The target was UPF0102 protein AMJ68_01540 from Pseudomonadota, possibly a single domain of it.

Target sequence: MPAKHLQSGREAEDHARRYLARRGLKLVTRNYRSPYGEIDLIMRERDMLVFVEVRFRQNTEFGLAAETVGPRKQARLRATAEHYLMNTKGASDKPCRFDVVALAGDPTNGSINWYPDAF

Starting nanobody, numbered sequentially along the chain: QVQLVESGGGLVQPGGSLRLSCVDSRSITDIALSNWYRQAPGKERELVAALSSGGDTRYADSVKGRFTISRDNAKNTVYLQMRDLKPEDTAVYYCNLKLWKGFQPNPWGQGTQVTVSS

Predicted starting complex, target first:
Amino acid sequence: MPAKHLQSGREAEDHARRYLARRGLKLVTRNYRSPYGEIDLIMRERDMLVFVEVRFRQNTEFGLAAETVGPRKQARLRATAEHYLMNTKGASDKPCRFDVVALAGDPTNGSINWYPDAF
Amino acid sequence: QVQLVESGGGLVQPGGSLRLSCVDSRSITDIALSNWYRQAPGKERELVAALSSGGDTRYADSVKGRFTISRDNAKNTVYLQMRDLKPEDTAVYYCNLKLWKGFQPNPWGQGTQVTVSS
């Protein structure tokens, strides 16, 4: 989990949270863990649960392909989201989606790209 | 099109057993959770059992050890096996599927009545 081990990863996650909050999403929890993996942010847009993967790259010149979440990571995120939905009262009947927030350059002042309903 | 259809309810004595079925005629394939809910008169609908796509299960404390949720993918059917039924289990039982993609929320079906009395 490279981004989870670094101070810049924590900073990028918090920046993504604030970015989404300014756009009307409310924080439900962060760093939700399951036996299958971890979800960086769980947010809420009205009644919609939004599971957020935050990705950070210091070097922005290598293109947007690096923001794609691969099939193995998608499977772990889905399994962890299922775990959340099963173990959280009232969550299993709510609509939900996966978003990706990609940060590049500076984790606190760099560019942000938000990909709603990424997968 | 046809939605989820619950069946298998009925009148049973305390200690009895029933198996509920929920048939999905739409053959939905991107299912995150398969759920059974129940609603007793004058009470809110409550989740009684959930089944993940990977086979993990979760049960309400009031039914743990007595109810078992399962799914037969070949028949597009979710089951709720209920054993050692008690009067407190009297309710209309509903199934519901949570999807990753597609239209949500799914509408509730008519449910199936379970009545436990001597």
């Amino acid at each position: 989990m490279p981004a989870k081990h670094l101070q810049s990863g924590r900073e990028a996650e918090d920046h993504a949270r604030r970015y989404l909050a300014r756009r009307g999403l409310k924080l439900v929890t962060r760093n939700y863990r399951s036996p299958y993996g971890e979800i960086d942010l769980i947010m809420r847009e009205r009644d919609m649960l939004v599971f957020v993967e935050v990705r950070f790259r210091q070097n922005t010149e290598f293109g947007l392909a690096a923001e794609t979440v691969g099939p193995r990571k998608q499977a772990r995120l889905r399994a962890t989201a299922e775990h959340y939905l099963m173990n959280t009262k009232g969550a299993s009947d709510k609509p939900c989606r996966f978003d990706v927030v990609a940060l590049a350059g500076d984790p606190t002042n760099g560019s942000i790209n938000w990909y709603p309903d990424a997968f | 099109q046809v939605q989820l259809v619950e069946s298998g309810g009925g009148l049973v004595q305390p200690g009895g057993s029933l198996r509920l079925s929920c048939v999905d005629s739409r053959s939905i394939t991107d299912i995150a959770l398969s759920n059974w809910y129940r609603q007793a008169p004058g009470k809110e609908r409550e989740l009684v059992a959930a089944l993940s796509s990977g086979g993990d299960t979760r049960y309400a404390d009031s039914v743990k050890g007595r109810f078992t949720i399962s799914r037969d993918n070949a028949k597009n059917t979710v089951y709720l096996q209920m054993r050692d039924l008690k009067p407190e289990d009297t309710a209309v039982y509903y199934c519901n599927l949570k999807l990753w993609k597609g239209f949500q929320p799914n509408p509730w079906g008519q449910g199936t009545q379970v009545t436990v009395s001597s």

All structures and outcomes below were predicted by computation, not measured.

Round 1 made the swap S52T in CDR2, and the predicted interaction with the target benefited. The binder's Ser52 had packed against Glu82 in a target helix. Thr52 kept that contact and also reached the target's Met86, whose nonpolar side chain plausibly suited the added methyl group. Although the salt bridge from binder Asp30 to target Arg78 dropped out of this model, the variant became the current lead.

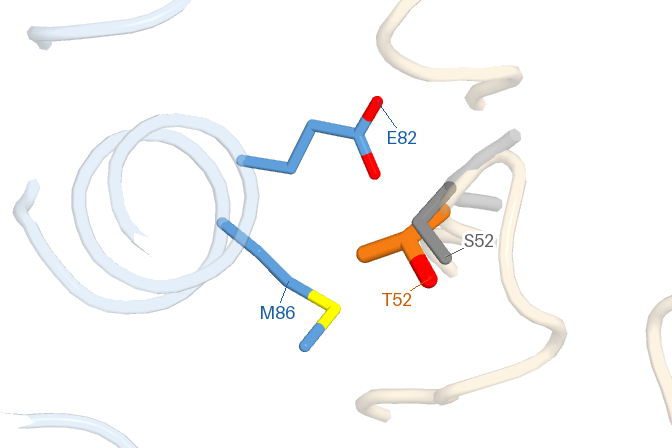
S52T beside target Glu82 and Met86, with the old side chain in gray, the new one in orange and target residues in blue. Throughout, dashed lines are the polar contacts of just the one model drawn; the text follows the consensus of the predictions, so the two can differ.

Round 2 combined G54L in CDR2 with K98V and F103R in CDR3, and the variant was expected to come out ahead of the current lead. Leu54 packed against the target's Tyr36, whereas glycine had only grazed target Glu82. Lys98 had lain against target Leu85 and Ser92 and hydrogen-bonded to the Lys94 backbone; the shorter Val98 rested on target Asp93 instead. Arg103 merely brushed target Asp117, where phenylalanine had made no lasting contact. The binder's Asn35 also gained a hydrogen bond to the target's Ser92 backbone. No swap could be credited alone, and all three were carried forward.

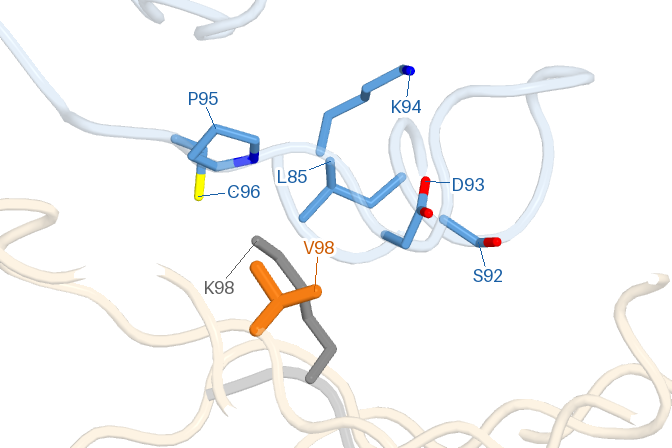
K98V near target Leu85 and the stretch from Ser92 to Cys96.

Round 3 introduced D56V in CDR2, leaving the modelled interface plausibly as stable as before. The binder's Asp56 had hydrogen-bonded to target Tyr36 and packed against Met86. Valine kept only the packing, which suggested that the hydrogen bond was dispensable. The current lead stood.

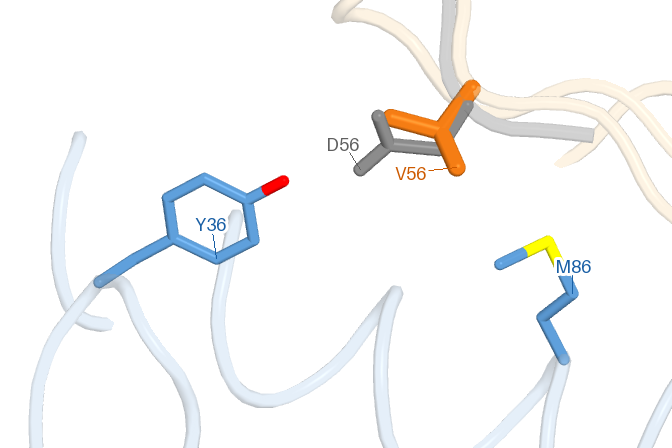
D56V beside target Tyr36 and Met86.

Round 4 tested V98D, and the predicted interaction suffered heavily. Binder residue 98 shifted from the target's Asp93 to Ser92, while the binder's Leu33 and Asn35 lost their hold on that serine and its Trp100 lost target Phe51. A carboxylate so close to the acidic Asp93 was probably repelled, as lysine and valine would not have been. Val98 stayed.

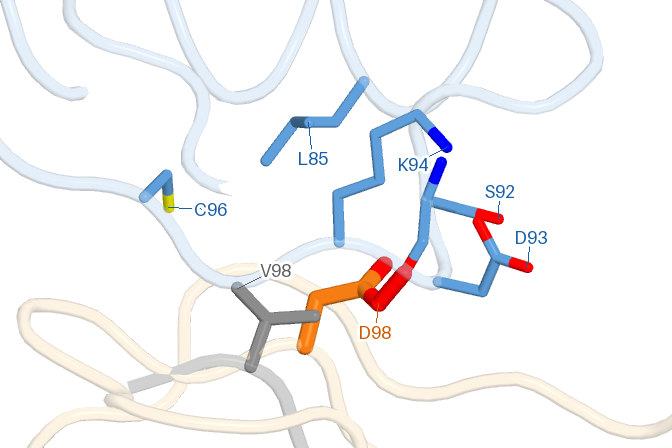
V98D near target Leu85, Ser92, Asp93 and Lys94.

In round 5, D56G was expected to finish level with the current lead. Without a side chain, binder residue 56 lost the hydrogen bond to target Tyr36 and only skimmed Met86. Even the packing here therefore seemed to matter little, and the swap was not kept.

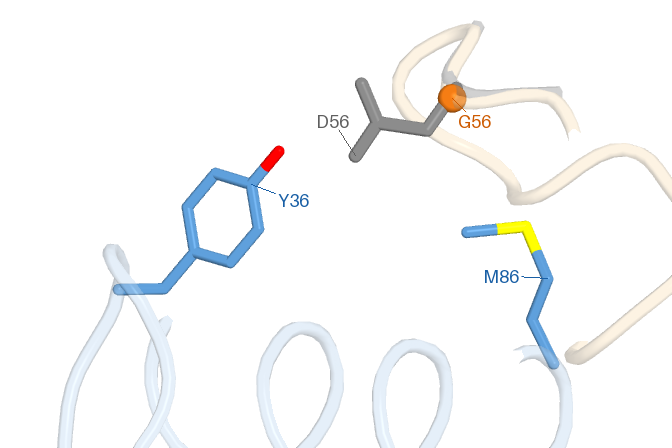
D56G beside target Tyr36 and Met86.

After L54F in round 6, the modelled interface was plausibly just as stable. The binder's Leu54 had leaned on target Tyr36, whereas the aromatic ring lay along the target helix, against Ala75, Arg78, Ala79 and Glu82. Binder Leu33 and Asn35 meanwhile lost their contacts with target Ser92, which may have offset the broader packing. Leu54 remained.

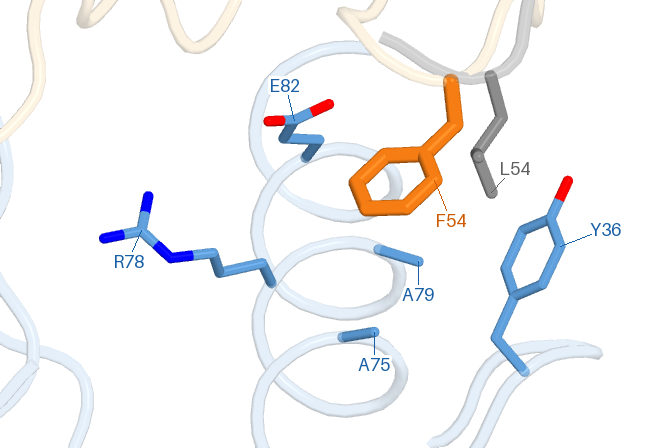
L54F among target Tyr36, Ala75, Arg78, Ala79 and Glu82.

Round 7 brought together L33H in CDR1, T52R in CDR2 and G102Y in CDR3, and the predicted interaction suffered severely. In the current lead, Leu33 packed against target Leu85, Met86 and Ser92, Thr52 against Glu82 and Met86, and Gly102 sat lightly near Cys96. The variant could not be placed reliably on the target, so its contacts were unknown. Crowding or added polarity at a nonpolar patch could have been responsible, but no swap could be singled out, and none was retained.

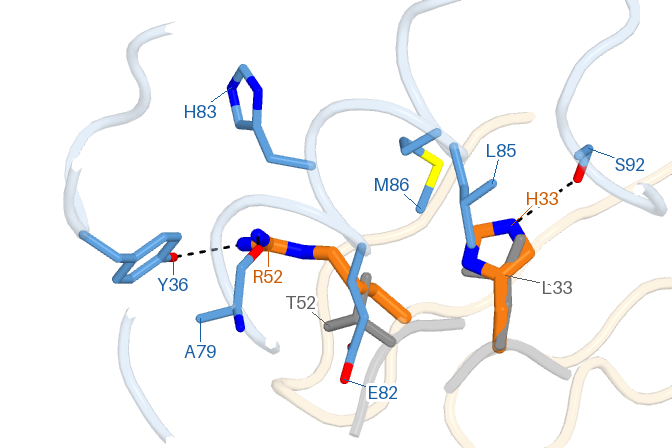
L33H and T52R near target Glu82, Leu85, Met86 and Ser92.

In round 8, A32Y in CDR1 was expected to fall far behind the current lead. The binder's Ala32 had made only glancing contact with target Glu82 and Leu85, and tyrosine did no more than graze Glu82. In CDR3, Val98 lost target Asp93, Trp100 lost target Phe51, and Asn106 lost a hydrogen bond to the target's Lys94 backbone. The bulky ring may have unsettled that loop, and it was discarded.

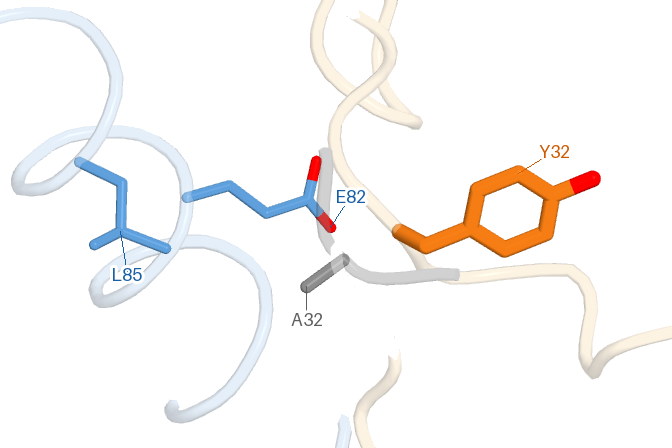
A32Y beside target Glu82 and Leu85.

With D56L in round 9, the modelled interface was plausibly no more or less stable. Binder Leu56 packed against target Tyr36 and Met86, replacing aspartate's hydrogen bond with nonpolar contact. As with valine and glycine, the position seemed indifferent to side-chain chemistry, and the current lead was unchanged.

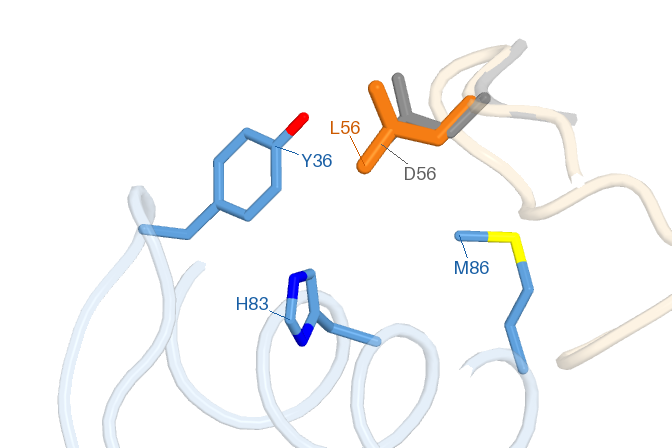
D56L near target Tyr36, His83 and Met86.

Round 10 tried G102P, and the predicted interaction was essentially unaffected. The binder's Gly102 had brushed target Met48, Cys96 and Asp117, while proline brushed only Cys96. Binder Asn106 lost its hydrogen bond to the target's Lys94 backbone at no evident cost. CDR3 apparently tolerated a compact, rigid residue here, but the swap was not adopted.

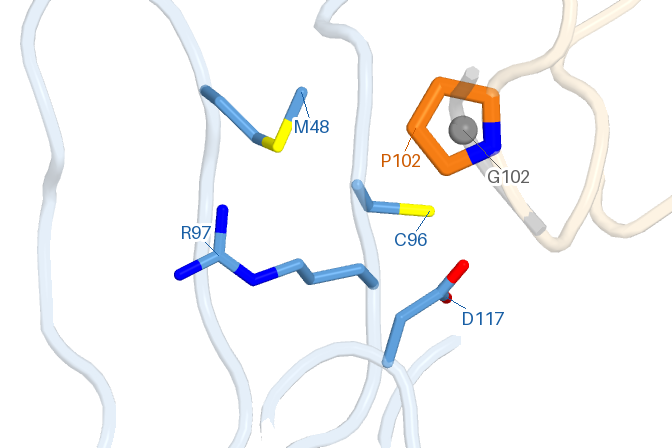
G102P near target Met48, Cys96, Arg97 and Asp117.

In round 11, N35Q in CDR1 was expected to roughly match the current lead. The binder's Asn35 had hydrogen-bonded to the backbone of target Ser92, and the longer glutamine still bonded to that serine. Binder Leu33 and Tyr37 lost their own contacts with it, so the longer amide seemed to rearrange the site without improving it. Asn35 stayed.

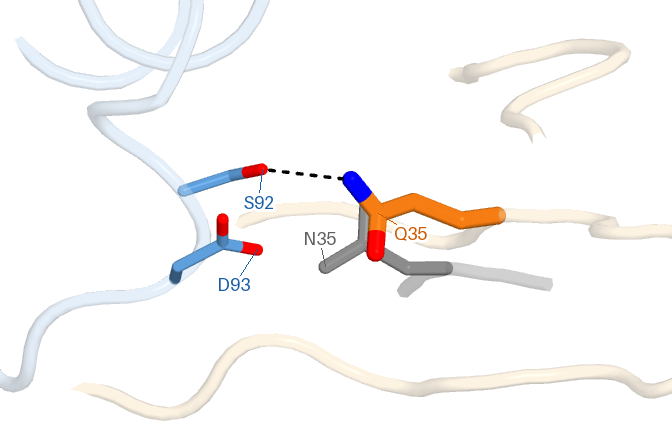
N35Q beside target Ser92 and Asp93.

After A32R in round 12, the modelled interface was plausibly far less stable. Binder Arg32 reached much further than alanine, packing against target Leu85 and Cys96 and hydrogen-bonding to the Lys94 backbone. However, binder Asn35 and Asn106 lost hydrogen bonds to the backbone of target Ser92 and Asp93, respectively, and Trp100 again lost target Phe51. Together with A32Y, this suggested that a large residue here disturbed its neighbours, whatever contacts it made itself. Alanine was retained.

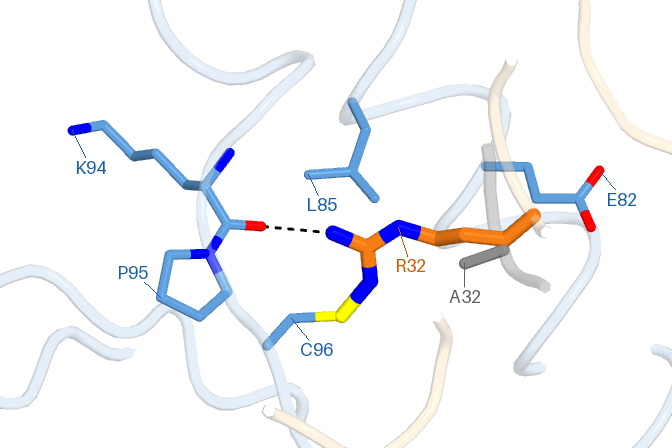
A32R near target Glu82, Leu85, Lys94 and Cys96.

Round 13 combined L33I, T57V and V98I, and the predicted interaction suffered. Binder Ile33 kept target Leu85 but traded Met86 and Ser92 for Glu82. Val57 in CDR2, like threonine, scarcely met target Met86. Ile98 added target Ser92 to its contact with Asp93, while the binder's framework Trp108 lost Asp93. Shape may have mattered even among such similar side chains, though the cause was not isolated. The set was dropped.

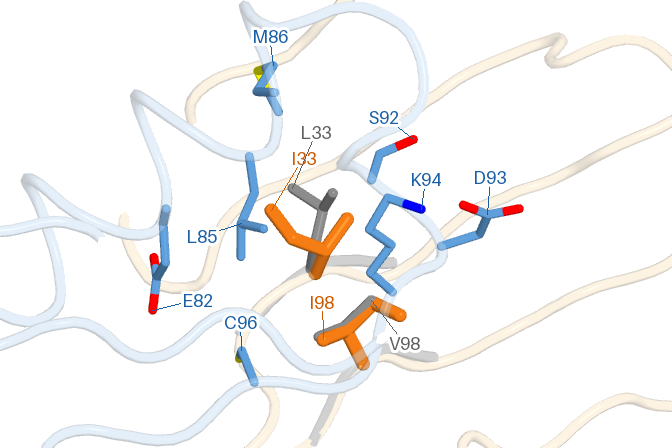
L33I and V98I near target Glu82, Leu85, Met86, Ser92 and Asp93.

In round 14, D30V, A50N and R103F together were expected to come out level with the current lead. In CDR1, Val30 gave up the salt bridge that aspartate had been making to target Arg78. In CDR2, Asn50 packed against target Met86 more closely than alanine had, while Phe103 lost arginine's faint contact with target Asp117. Either these changes were minor or they cancelled out, and none was carried forward.

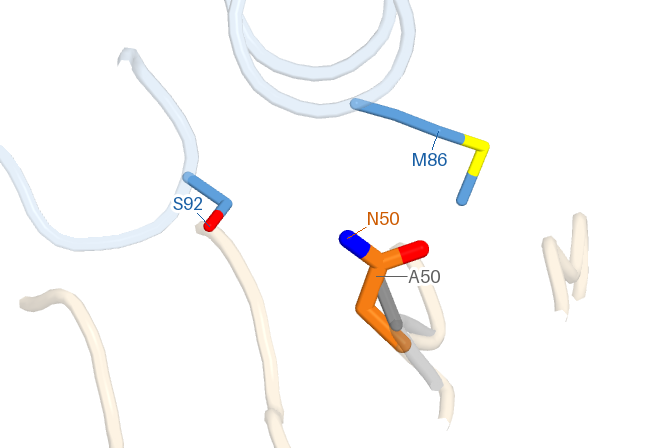
A50N beside target Met86 and Ser92.

With G102K in round 15, the modelled interface was plausibly less stable. Binder Lys102 lost glycine's light contacts and found no lasting partner, not even the target's acidic Asp117. The contacts did not clearly explain the decline, although the tolerance of proline hinted at a preference for compact residues. Gly102 stayed.

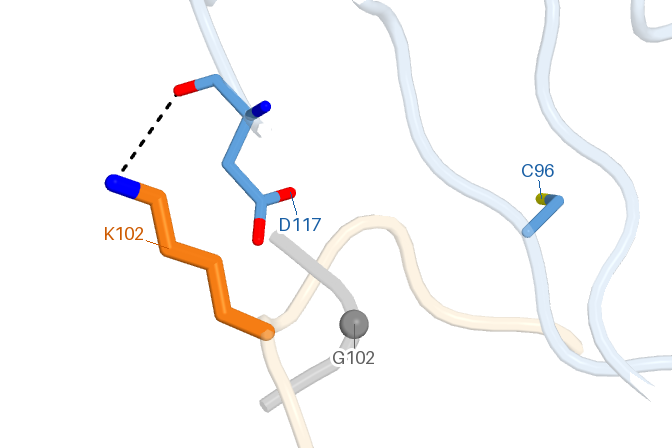
G102K near target Cys96 and Asp117.

Round 16 made the CDR3 swap K101G, and the predicted interaction benefited. The binder's Lys101 had hydrogen-bonded to the backbone of target Asp117. Gly101 instead formed a backbone-to-backbone hydrogen bond with Cys96 in a target strand. Removing the side chain probably freed the loop to settle against that strand, and the swap was kept.

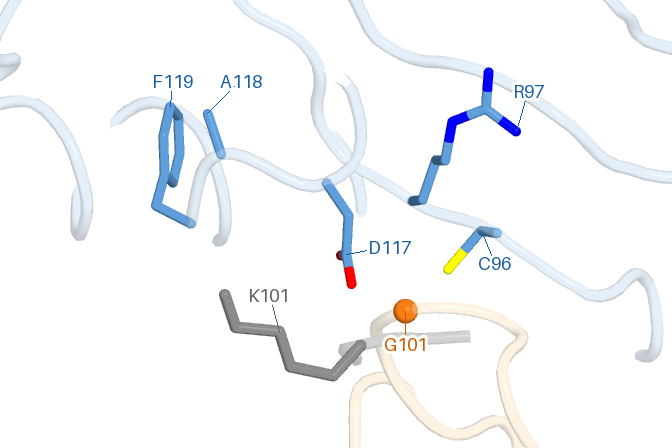
K101G near target Cys96, Arg97, Asp117 and Phe119.

The best design overall carried S52T, G54L, K98V, K101G and F103R. It was predicted to bind far better than the starting nanobody, with a confidently modelled interface.

Its sequence: QVQLVESGGGLVQPGGSLRLSCVDSRSITDIALSNWYRQAPGKERELVAALTSLGDTRYADSVKGRFTISRDNAKNTVYLQMRDLKPEDTAVYYCNLVLWGGRQPNPWGQGTQVTVSS

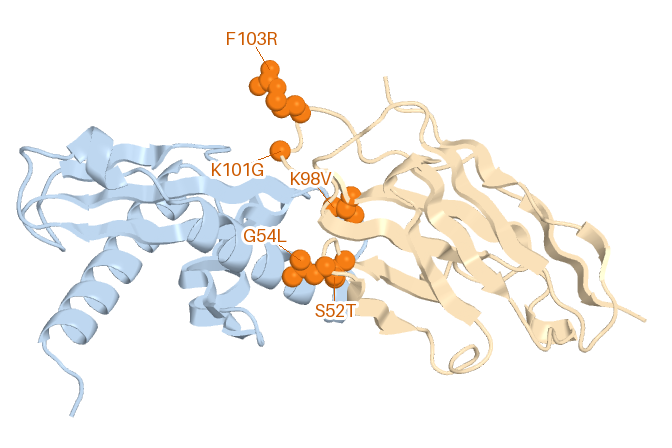
The final complex, with the target in pale blue, the binder in pale orange and the side chains that differ from the start as orange spheres.

The predictions favored a binder that covered the target helix around Glu82, Leu85 and Met86, the loop at Ser92 and Asp93, and the strand at Cys96. On the helix, this meant a nonpolar Leu33, a small branched Thr52 and a Ser53 that hydrogen-bonded to target Glu82, with Leu54 or phenylalanine alongside. At the target loop, it meant hydrogen-bonding side chains at binder positions 35, 37 and 106, and an uncharged valine at 98. At the strand, it meant Gly101 for backbone pairing, next to the large aromatic Trp100, which packed against target Phe51, Arg78, Ala81 and Cys96 to Phe98. Trp100 itself was never varied, but every single swap that cost it Phe51 fared far worse.

Binder position 56 accepted every residue tried. The predictions argued against bulky residues at binder position 32, aspartate at 98 and lysine at 102, and against the combinations L33H with T52R and G102Y, and L33I with T57V and V98I. They favored new contacts mainly when the rest of the interface stayed seated.